# Tuning a minibinder against an anaerobic ribonucleotide reductase activating protein

The target was the anaerobic ribonucleoside-triphosphate reductase activating protein from a Pseudobdellovibrionaceae bacterium, or possibly one domain of it.

Target sequence: MRYSDIKIVLQEVPTEISLAFFITGCPLRCPGCHSVREWNGSIGSELSDKVLENFLQKYQIYISCVLFLGGEWYNETLVKHLKKIKELGFKTALYTGLNKKDVPIEILKNLDYLKYGSYQQQLGGLSSSMTNQNLINVHTNESLNKYFLQGGFDDSAERSANQ

The site centred on a strand and adjoining loop (target I6 to I17), flanked by a helical face carrying F55, K58, Y59 and Y62 and a patch around H34, L69 and Y95.

The 91-residue starting binder: QEYEFEFLRALQEAAQDFKTSGDPEEFLAYMREEFPDFFEEDEDFAKFLELKLSNEEFLDKFIKAAQALLDDELSKKYDDVTLDFSIIDYY

Predicted complex (target, then binder):
């Protein structure tokens, strides 16, 4: 399991402050996906048990949750990491392109939050009212998509063009 | 990172005021004035903040974490992780 980036994020798990690992080597390769760089499993750094523990030790006072953006294709490794994160007292979250029924049960048993559904450009992501994706609290099955609903960024927003 | 830390400082101040007053409208008015590029339309981010700040468990977590991040930014103690307040909705 390798990662290309690490971020502290506020929106992806709406009720948590998350340390997010951007896992490389996604086999789904969704058309129009903005994470095309992460499809190459050779890029990034190794996320060993030691590396994960070191990051959690450094960032523990800033975060309440650990988010994996991908990584379910490394089933045994991901389960091991999720168990360790839970033992250390953090919430766990996964963003996957799989349907909920296709997520391995050992992964689900170790998650507090799950986003499931492949990215489909015509339907959009969690911010789209047309999305096929759902973010849930795994324990209650409550949908958290309400935190992502938008009346919209205008297509004419200059911020992204100037940055 | 300076823009993100200025935004975080404003959020943390407003979260403390919300905890005291329970009125997000003064906070949202201030944030729209200071960060107009995020708030040209008040539907997405304003609703996001209203829902998050009304959650008492998140509010307490956020105030503590934001203060620790702001203190450590001043010391430059941690530099191998970035802050990202934009939404990852294309994954």
């Amino acid at each position: 399991m390798r990662y290309s980036d690490i971020k502290i994020v506020l929106q992806e798990v709406p009720t948590e402050i998350s340390l997010a690992f951007f896992i490389t080597g996604c086999p789904l390769r969704c058309p129009g996906c903005h994470s095309v760089r992460e499809w190459n499993g050779s890029i990034g750094s190794e996320l060993s048990d030691k590396v994960l523990e070191n990051f959690l030790q450094k960032y523990q006072i800033y975060i309440s949750c650990v988010l994996f953006l991908g990584g379910e294709w490394y089933n045994e490794t991901l389960v091991k990491h999720l168990k360790k994160i839970k033992e250390l007292g953090f919430k766990t979250a996964l963003y996957t392109g799989l349907n909920k029924k296709d997520v391995p049960i050992e992964i689900l048993k170790n998650l507090d939050y799950l986003k499931y559904g492949s990215y489909q450009q015509q339907l959009g992501g969690l911010s789209s009212s047309m999305t096929n994706q759902n973010l849930i609290n795994v324990h209650t099955n409550e949908s958290l998509n309400k935190y992502f609903l938008q009346g919209g960024f205008d297509d004419s927003a200059e911020r992204s063009a100037n940055q | 990172q300076e823009y993100e830390f200025e935004f975080l400082r404003a959020l943390q101040e407003a979260a403390q005021d919300f905890k005291t007053s329970g009125d997000p409208e003064e906070f949202l008015a201030y944030m729209r004035e200071e960060f107009p590029d995020f708030f040209e339309e008040d539907e997405d981010f304003a609703k996001f903040l209203e829902l998050k700040l009304s959650n008492e468990e998140f509010l307490d977590k956020f105030i503590k974490a934001a203060q620790a991040l702001l203190d450590d930014e001043l010391s430059k103690k941690y530099d191998d992780v970035t802050l990202d307040f934009s939404i990852i909705d294309y994954y």

Every structure and effect here was computed, by modelling each complex and rating its interface, and none was measured. Each round's changes were made to the binder that was then the running best.

## Round 1: D84->N

Binder D84 sat in a short strand, pairing its backbone with target I8 and forming a salt bridge with K7. The predicted consequence of D84->N was weakened binding.

The variant could not be placed reliably. Asparagine is nearly the same shape but neutral, so the lost charge pairing with K7 was the likely cause.

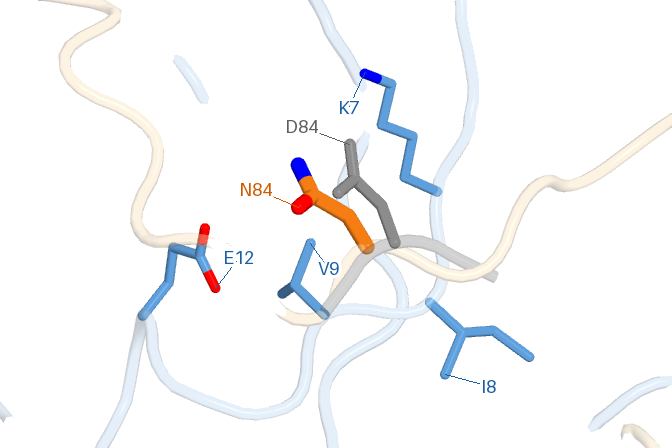
D84->N near target K7, I8, V9 and E12, with the old side chain gray, the new one orange and target residues blue. These views use one predicted model apiece and draw its polar contacts as dashes; the discussion ignores those that don't recur across predictions.

## Round 2: L51->N, K61->R, S86->D

Binder L51, in helix 4, grazed target K146 and Y147. K61, in helix 5, formed a salt bridge with target E16, and loop residue S86 brushed Q11 and E12. This variant was expected to bind more weakly than the running best.

No dependable binding mode emerged. An aspartate near target E12 may have been repelled, but the three effects could not be separated.

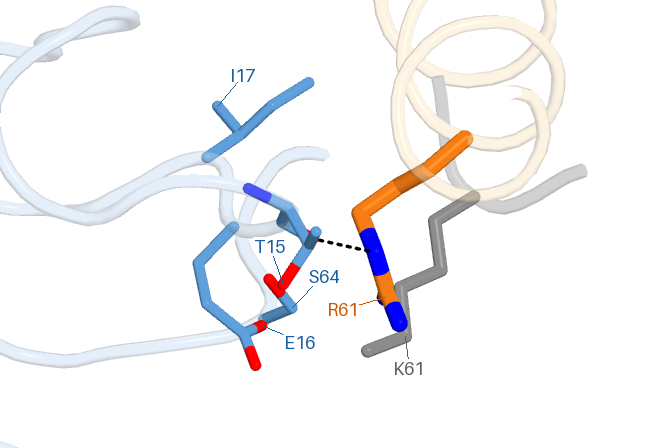
K61->R beside target T15, E16, I17 and S64.

## Round 3: T82->W

Binder T82 paired with target I8 through a backbone hydrogen bond. Predicted affinity for T82->W went down.

The complex became uncertain. Threonine's branched side chain favors strands, and a bulky indole may have disturbed the pairing.

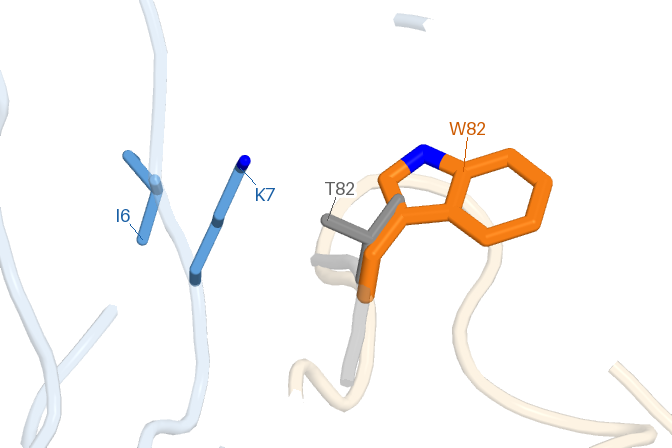
T82->W beside target I6 and K7.

## Round 4: Y90->N

Binder Y90, in the C-terminal tail, rested against target H34. With Y90->N introduced, the model showed roughly steady binding, and the running best stayed.

N90 touched target H34 and Y119 and made a backbone hydrogen bond with H34. Binder I88 also reached H34, while D89 bonded to the backbone of target L126 and S127. These contacts plausibly made up for the missing ring.

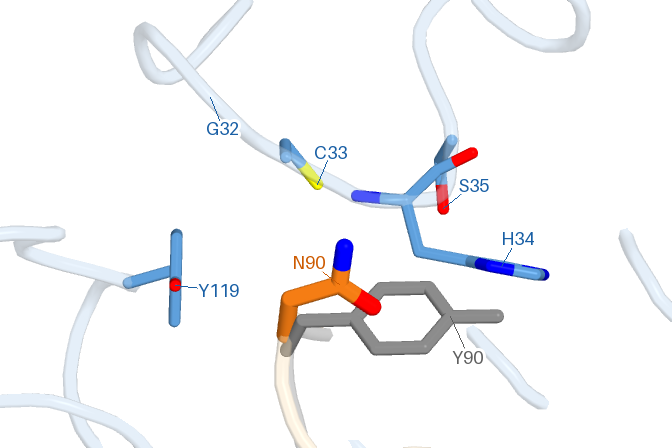
Y90->N near target C33, H34, S35 and Y119.

## Round 5: F58->L

Binder F58, in helix 5, lay across target T15, E16 and I17. Here's what F58->L did: it lowered predicted affinity.

The model found no convincing placement. Leucine is still hydrophobic, but probably could not cover this loop as a broad, flat ring did.

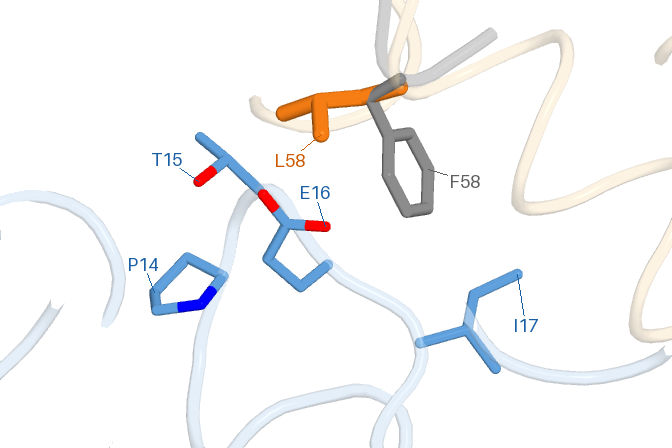
F58->L near target P14, T15, E16 and I17, with the variant laid onto the earlier design's pose.

## Round 6: D44->Q, F48->T, D84->W

In helix 4, binder D44 touched target Q150 and bonded to the G152 backbone, while F48 leaned on Q11. D84 held the salt bridge to target K7. The computed consequence was greatly weakened binding.

No trustworthy complex remained. Removing D84's charge had already hurt, and the other changes may have added to that.

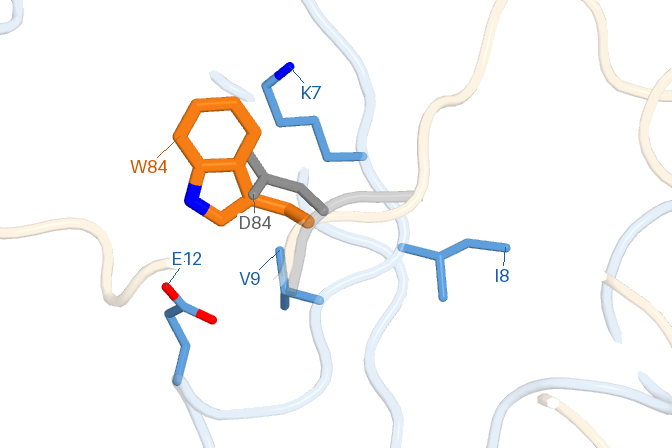
D84->W beside target K7, I8, V9 and E12.

## Round 7: L51->V, D72->Q, D84->N

Binder L51 lightly touched target K146 and Y147, D72 in helix 5 hydrogen-bonded to Y62, and D84 paired with K7. The variant was predicted to bind more weakly than the running best.

Its position was unresolved. Since D84->N was harmful alone, this said little about the other two changes.

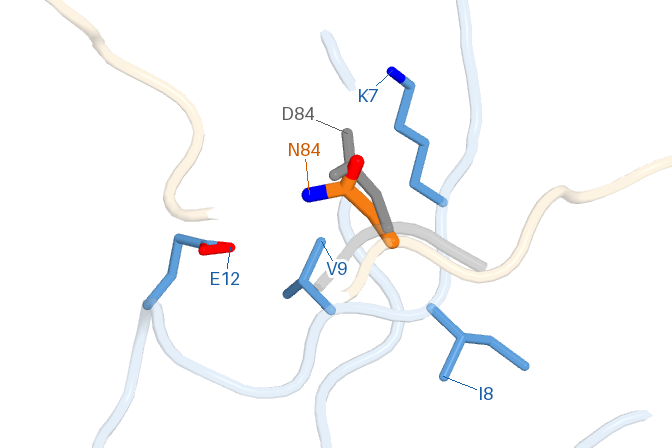
D84->N near target K7, I8, V9 and E12.

## Round 8: F45->I

Binder F45, in helix 4, made only glancing contact with target Q11. Predicted affinity for F45->I dropped.

The variant did not dock reliably. So slight a contact hardly explained that, though the ring may have supported the binder's own fold.

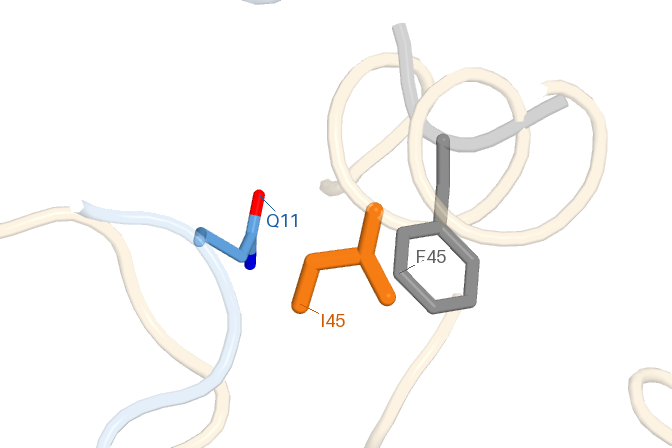
F45->I beside target Q11.

## Round 9: K52->F, K61->R, Y91->A

Binder K52, in helix 4, touched target P14 and bonded to the backbone of L10 and P14. K61 paired with target E16, and terminal Y91 lay against L69 and Y95. With all three introduced, the model showed tighter binding, and this became the running best.

The binder shifted. F52 had no lasting target contact, R61 bonded to target T15's backbone and touched I17, and A91 met C33 and Y119, with a backbone bond to Q133. Binder Y90 now occupied the L69/Y95 patch that Y91 had left. Binder D42 and D44 gained hydrogen bonds to target Q11 and S127 respectively, and F48 reached L10. The new fit probably helped, but no single change could be credited.

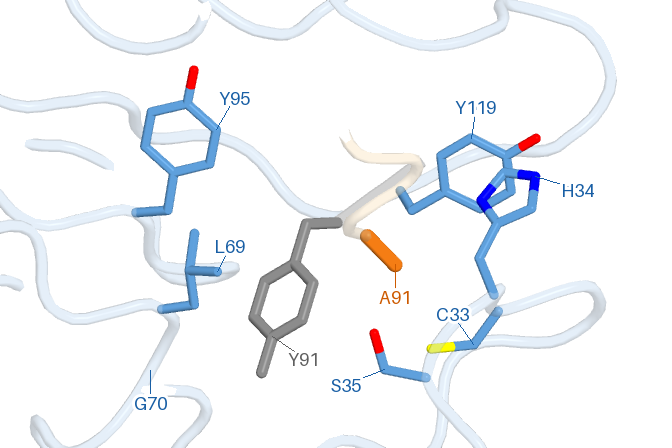
Y91->A among target C33, H34, L69, Y95 and Y119.

## Round 10: R61->W, A68->W, L83->M

Binder R61 engaged target T15 and I17, A68 in helix 5 sat against I61 and Y62, and strand residue L83 touched I8. Here's what this trio did: it sharply lowered predicted affinity.

No credible arrangement was found. Two tryptophans on the contacting helix may have crowded the interface, though neither was tried alone.

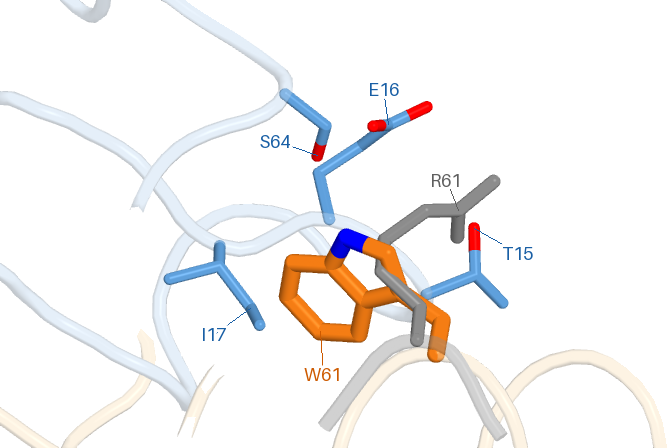
R61->W near target T15, E16, I17 and S64, with the variant laid onto the earlier design's pose.

## Round 11: Y90->N

Binder Y90 now nestled against target S35, L69 and Y95 and bonded to the G70 backbone. The predicted consequence of Y90->N was weakened binding.

N90 touched only H34, and binder I88, D89 and A91 lost contact with target V9, H34 and C33 respectively. Unlike in round 4, there was no Y91 to fill the hydrophobic patch, which probably explained the difference.

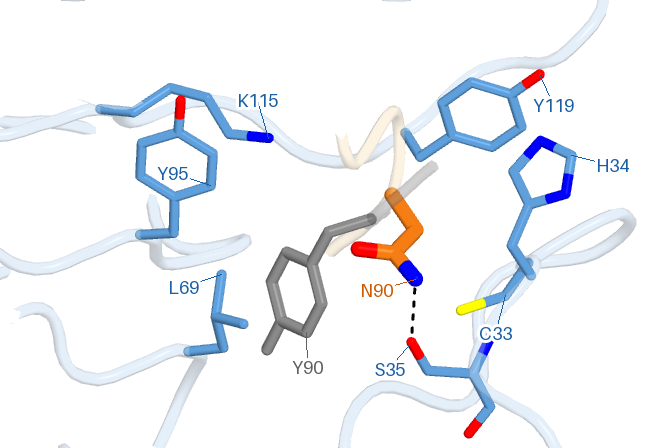
Y90->N near target H34, S35, L69 and Y95.

## Round 12: I87->K

Binder I87, in the tail, leaned against target F148. The I87->K variant was expected to bind more strongly than the running best, and replaced it.

K87 hydrogen-bonded to target S127. Binder R61 gained a salt bridge with E16, and binder P24 and L28 reached target F153, although V81 lost L19. Lysine's long chain and charged tip plausibly suited a spot with both aromatic and polar neighbors.

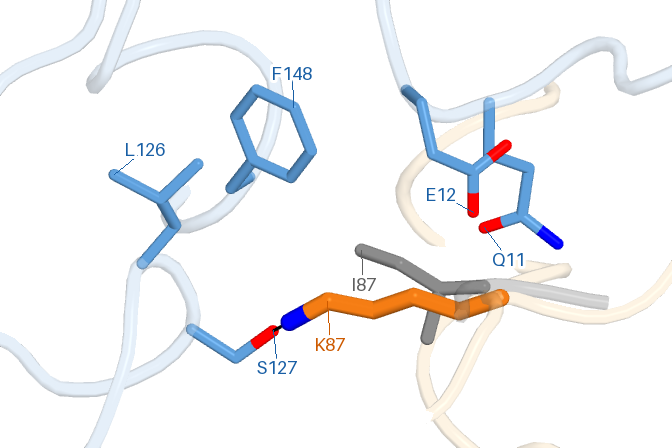
I87->K among target Q11, E12, S127 and F148.

## Round 13: A68->M

Binder A68 sat against target Y62. Predicted affinity for A68->M fell steeply.

M68 touched target Y59 and Y62, and binder D44 reached L149. However, binder D72 lost its hydrogen bond to Y62, and P24 and L28 left F153. The longer side chain probably displaced the helix, consistent with the tryptophan result in round 10.

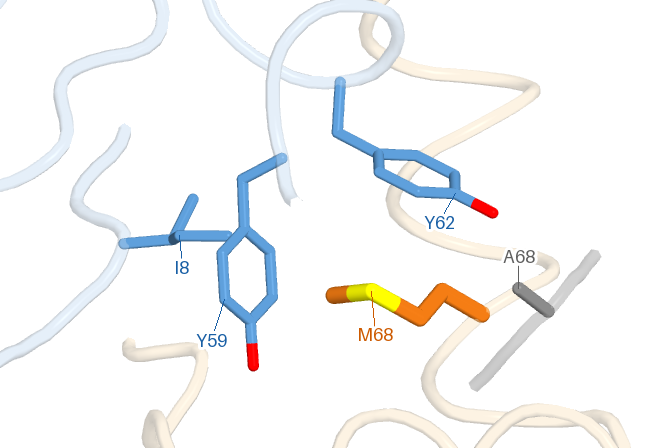
A68->M near target I8, Y59 and Y62, with the old binder laid onto the new pose.

## Round 14: E50->I, F58->Y, L69->A

Binder E50, in helix 4, skimmed target G151 to F153. F58 covered target T15 and E16, and binder L69 in helix 5 pressed against Y62. With these changes introduced, the model showed much looser binding.

The docking was unreliable. An added hydroxyl at 58 or a cavity at 69 could have been responsible, but neither was isolated.

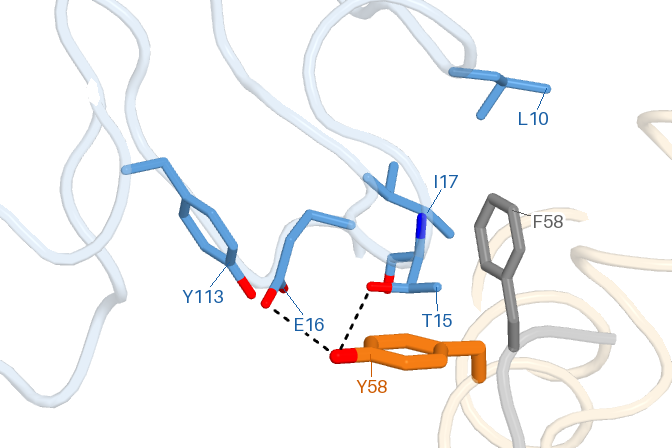
F58->Y near target L10, T15, E16 and I17.

## Round 15: F48->L

Binder F48 spanned target L10 and Q11. Here's what F48->L did: it greatly lowered predicted affinity.

L48 kept only L10. Binder D42 lost its bond to Q11, and P24 and L28 lost F153. Binder K47 and A68 gained contacts with target L149 and I61 respectively, apparently without compensating. The ring's breadth probably mattered, since threonine here had also been part of a poor variant.

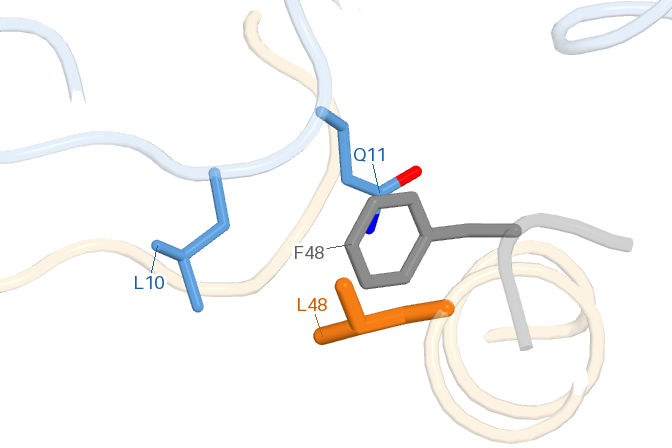
F48->L beside target L10 and Q11.

## Round 16: E25->K

Binder E25, in helix 2, had no persistent contact with the target. The computed consequence of E25->K was strengthened binding, making it the running best.

K25 made no lasting contact either. Binder A68 regained target I61, and K76 met Y59 and Y62, while Y78 lost Y59. The charge reversal may have acted indirectly, but the contacts did not show how.

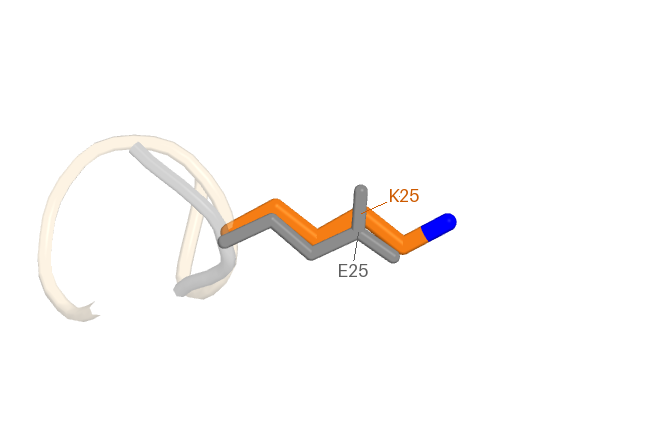
E25->K, with no target residue close enough to be drawn.

## Round 17: F85->L

Binder F85, just past the strand, rested on target L10 and made a backbone hydrogen bond to Q11. The F85->L variant was predicted to bind far more weakly than the running best.

L85 retained both interactions. Binder F58 lost target E16 and V81 lost L19, while K47 and E50 reached G152 and F153 respectively. This hardly explained so large a drop, though leucine may have filled the space around L10 less completely.

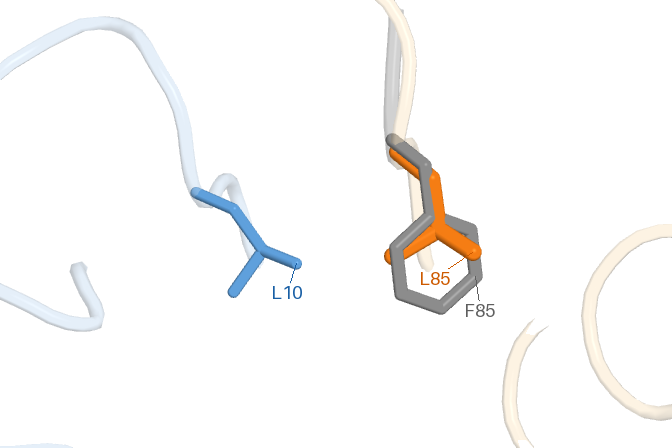
F85->L beside target L10.

## Round 18: Y90->N

Binder Y90 still contacted target S35, L69 and Y95 and bonded to the G70 backbone. Predicted affinity for Y90->N went far down.

N90 held no steady contact. Binder D89 let go of target H34 and F58 lost E16, while E50 gained F153. As in round 11, the tail had probably lost its aromatic anchor.

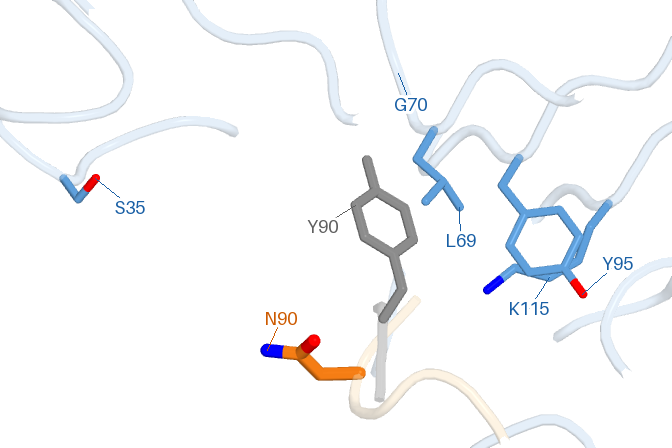
Y90->N near target S35, L69, G70 and Y95.

## What this target wants from a binder

The best design came from round 16 and carried E25->K, K52->F, K61->R, I87->K and Y91->A. It was predicted to bind far better than the start, with a confidently modelled interface.

Final sequence: QEYEFEFLRALQEAAQDFKTSGDPKEFLAYMREEFPDFFEEDEDFAKFLELFLSNEEFLDRFIKAAQALLDDELSKKYDDVTLDFSKIDYA

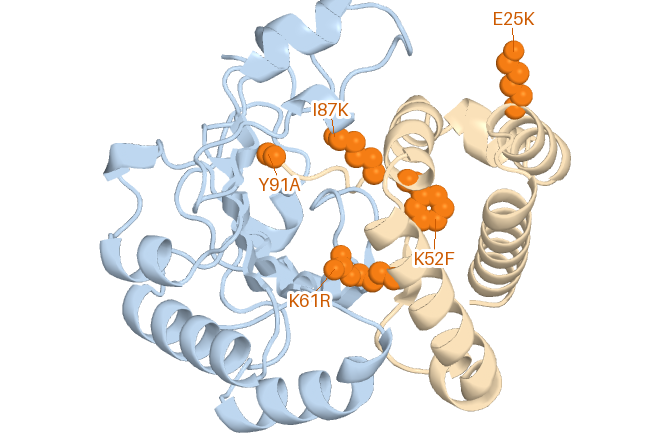
The whole final complex, with the target pale blue, the binder pale orange and side chains that differ from the start as orange spheres.

The predictions favored a short binder strand paired with target I6 and I8, with threonine rather than tryptophan at 82 and a negative charge at 84 facing target K7. Around the target's L10 to I17 stretch, they favored phenylalanine at binder 48, 58 and 85, where leucine was worse every time. Binder F45 was also worth keeping despite its slight contact.

Against target Y62, the models preferred a small residue at binder 68, flanked by L69 and the hydrogen-bonding D72. The tail did best with a tyrosine on the target's L69/Y95 patch, supplied by position 90 in the final design, and with lysine at 87 near target F148 and S127. Lysine at 25 helped for unclear reasons, while F52, R61 and A91 were supported only as a group.

The main things to avoid, on these predictions, were neutralizing binder 84, shrinking the phenylalanines, adding bulk at 68 or 82, and leaving the target's L69/Y95 patch without an aromatic partner.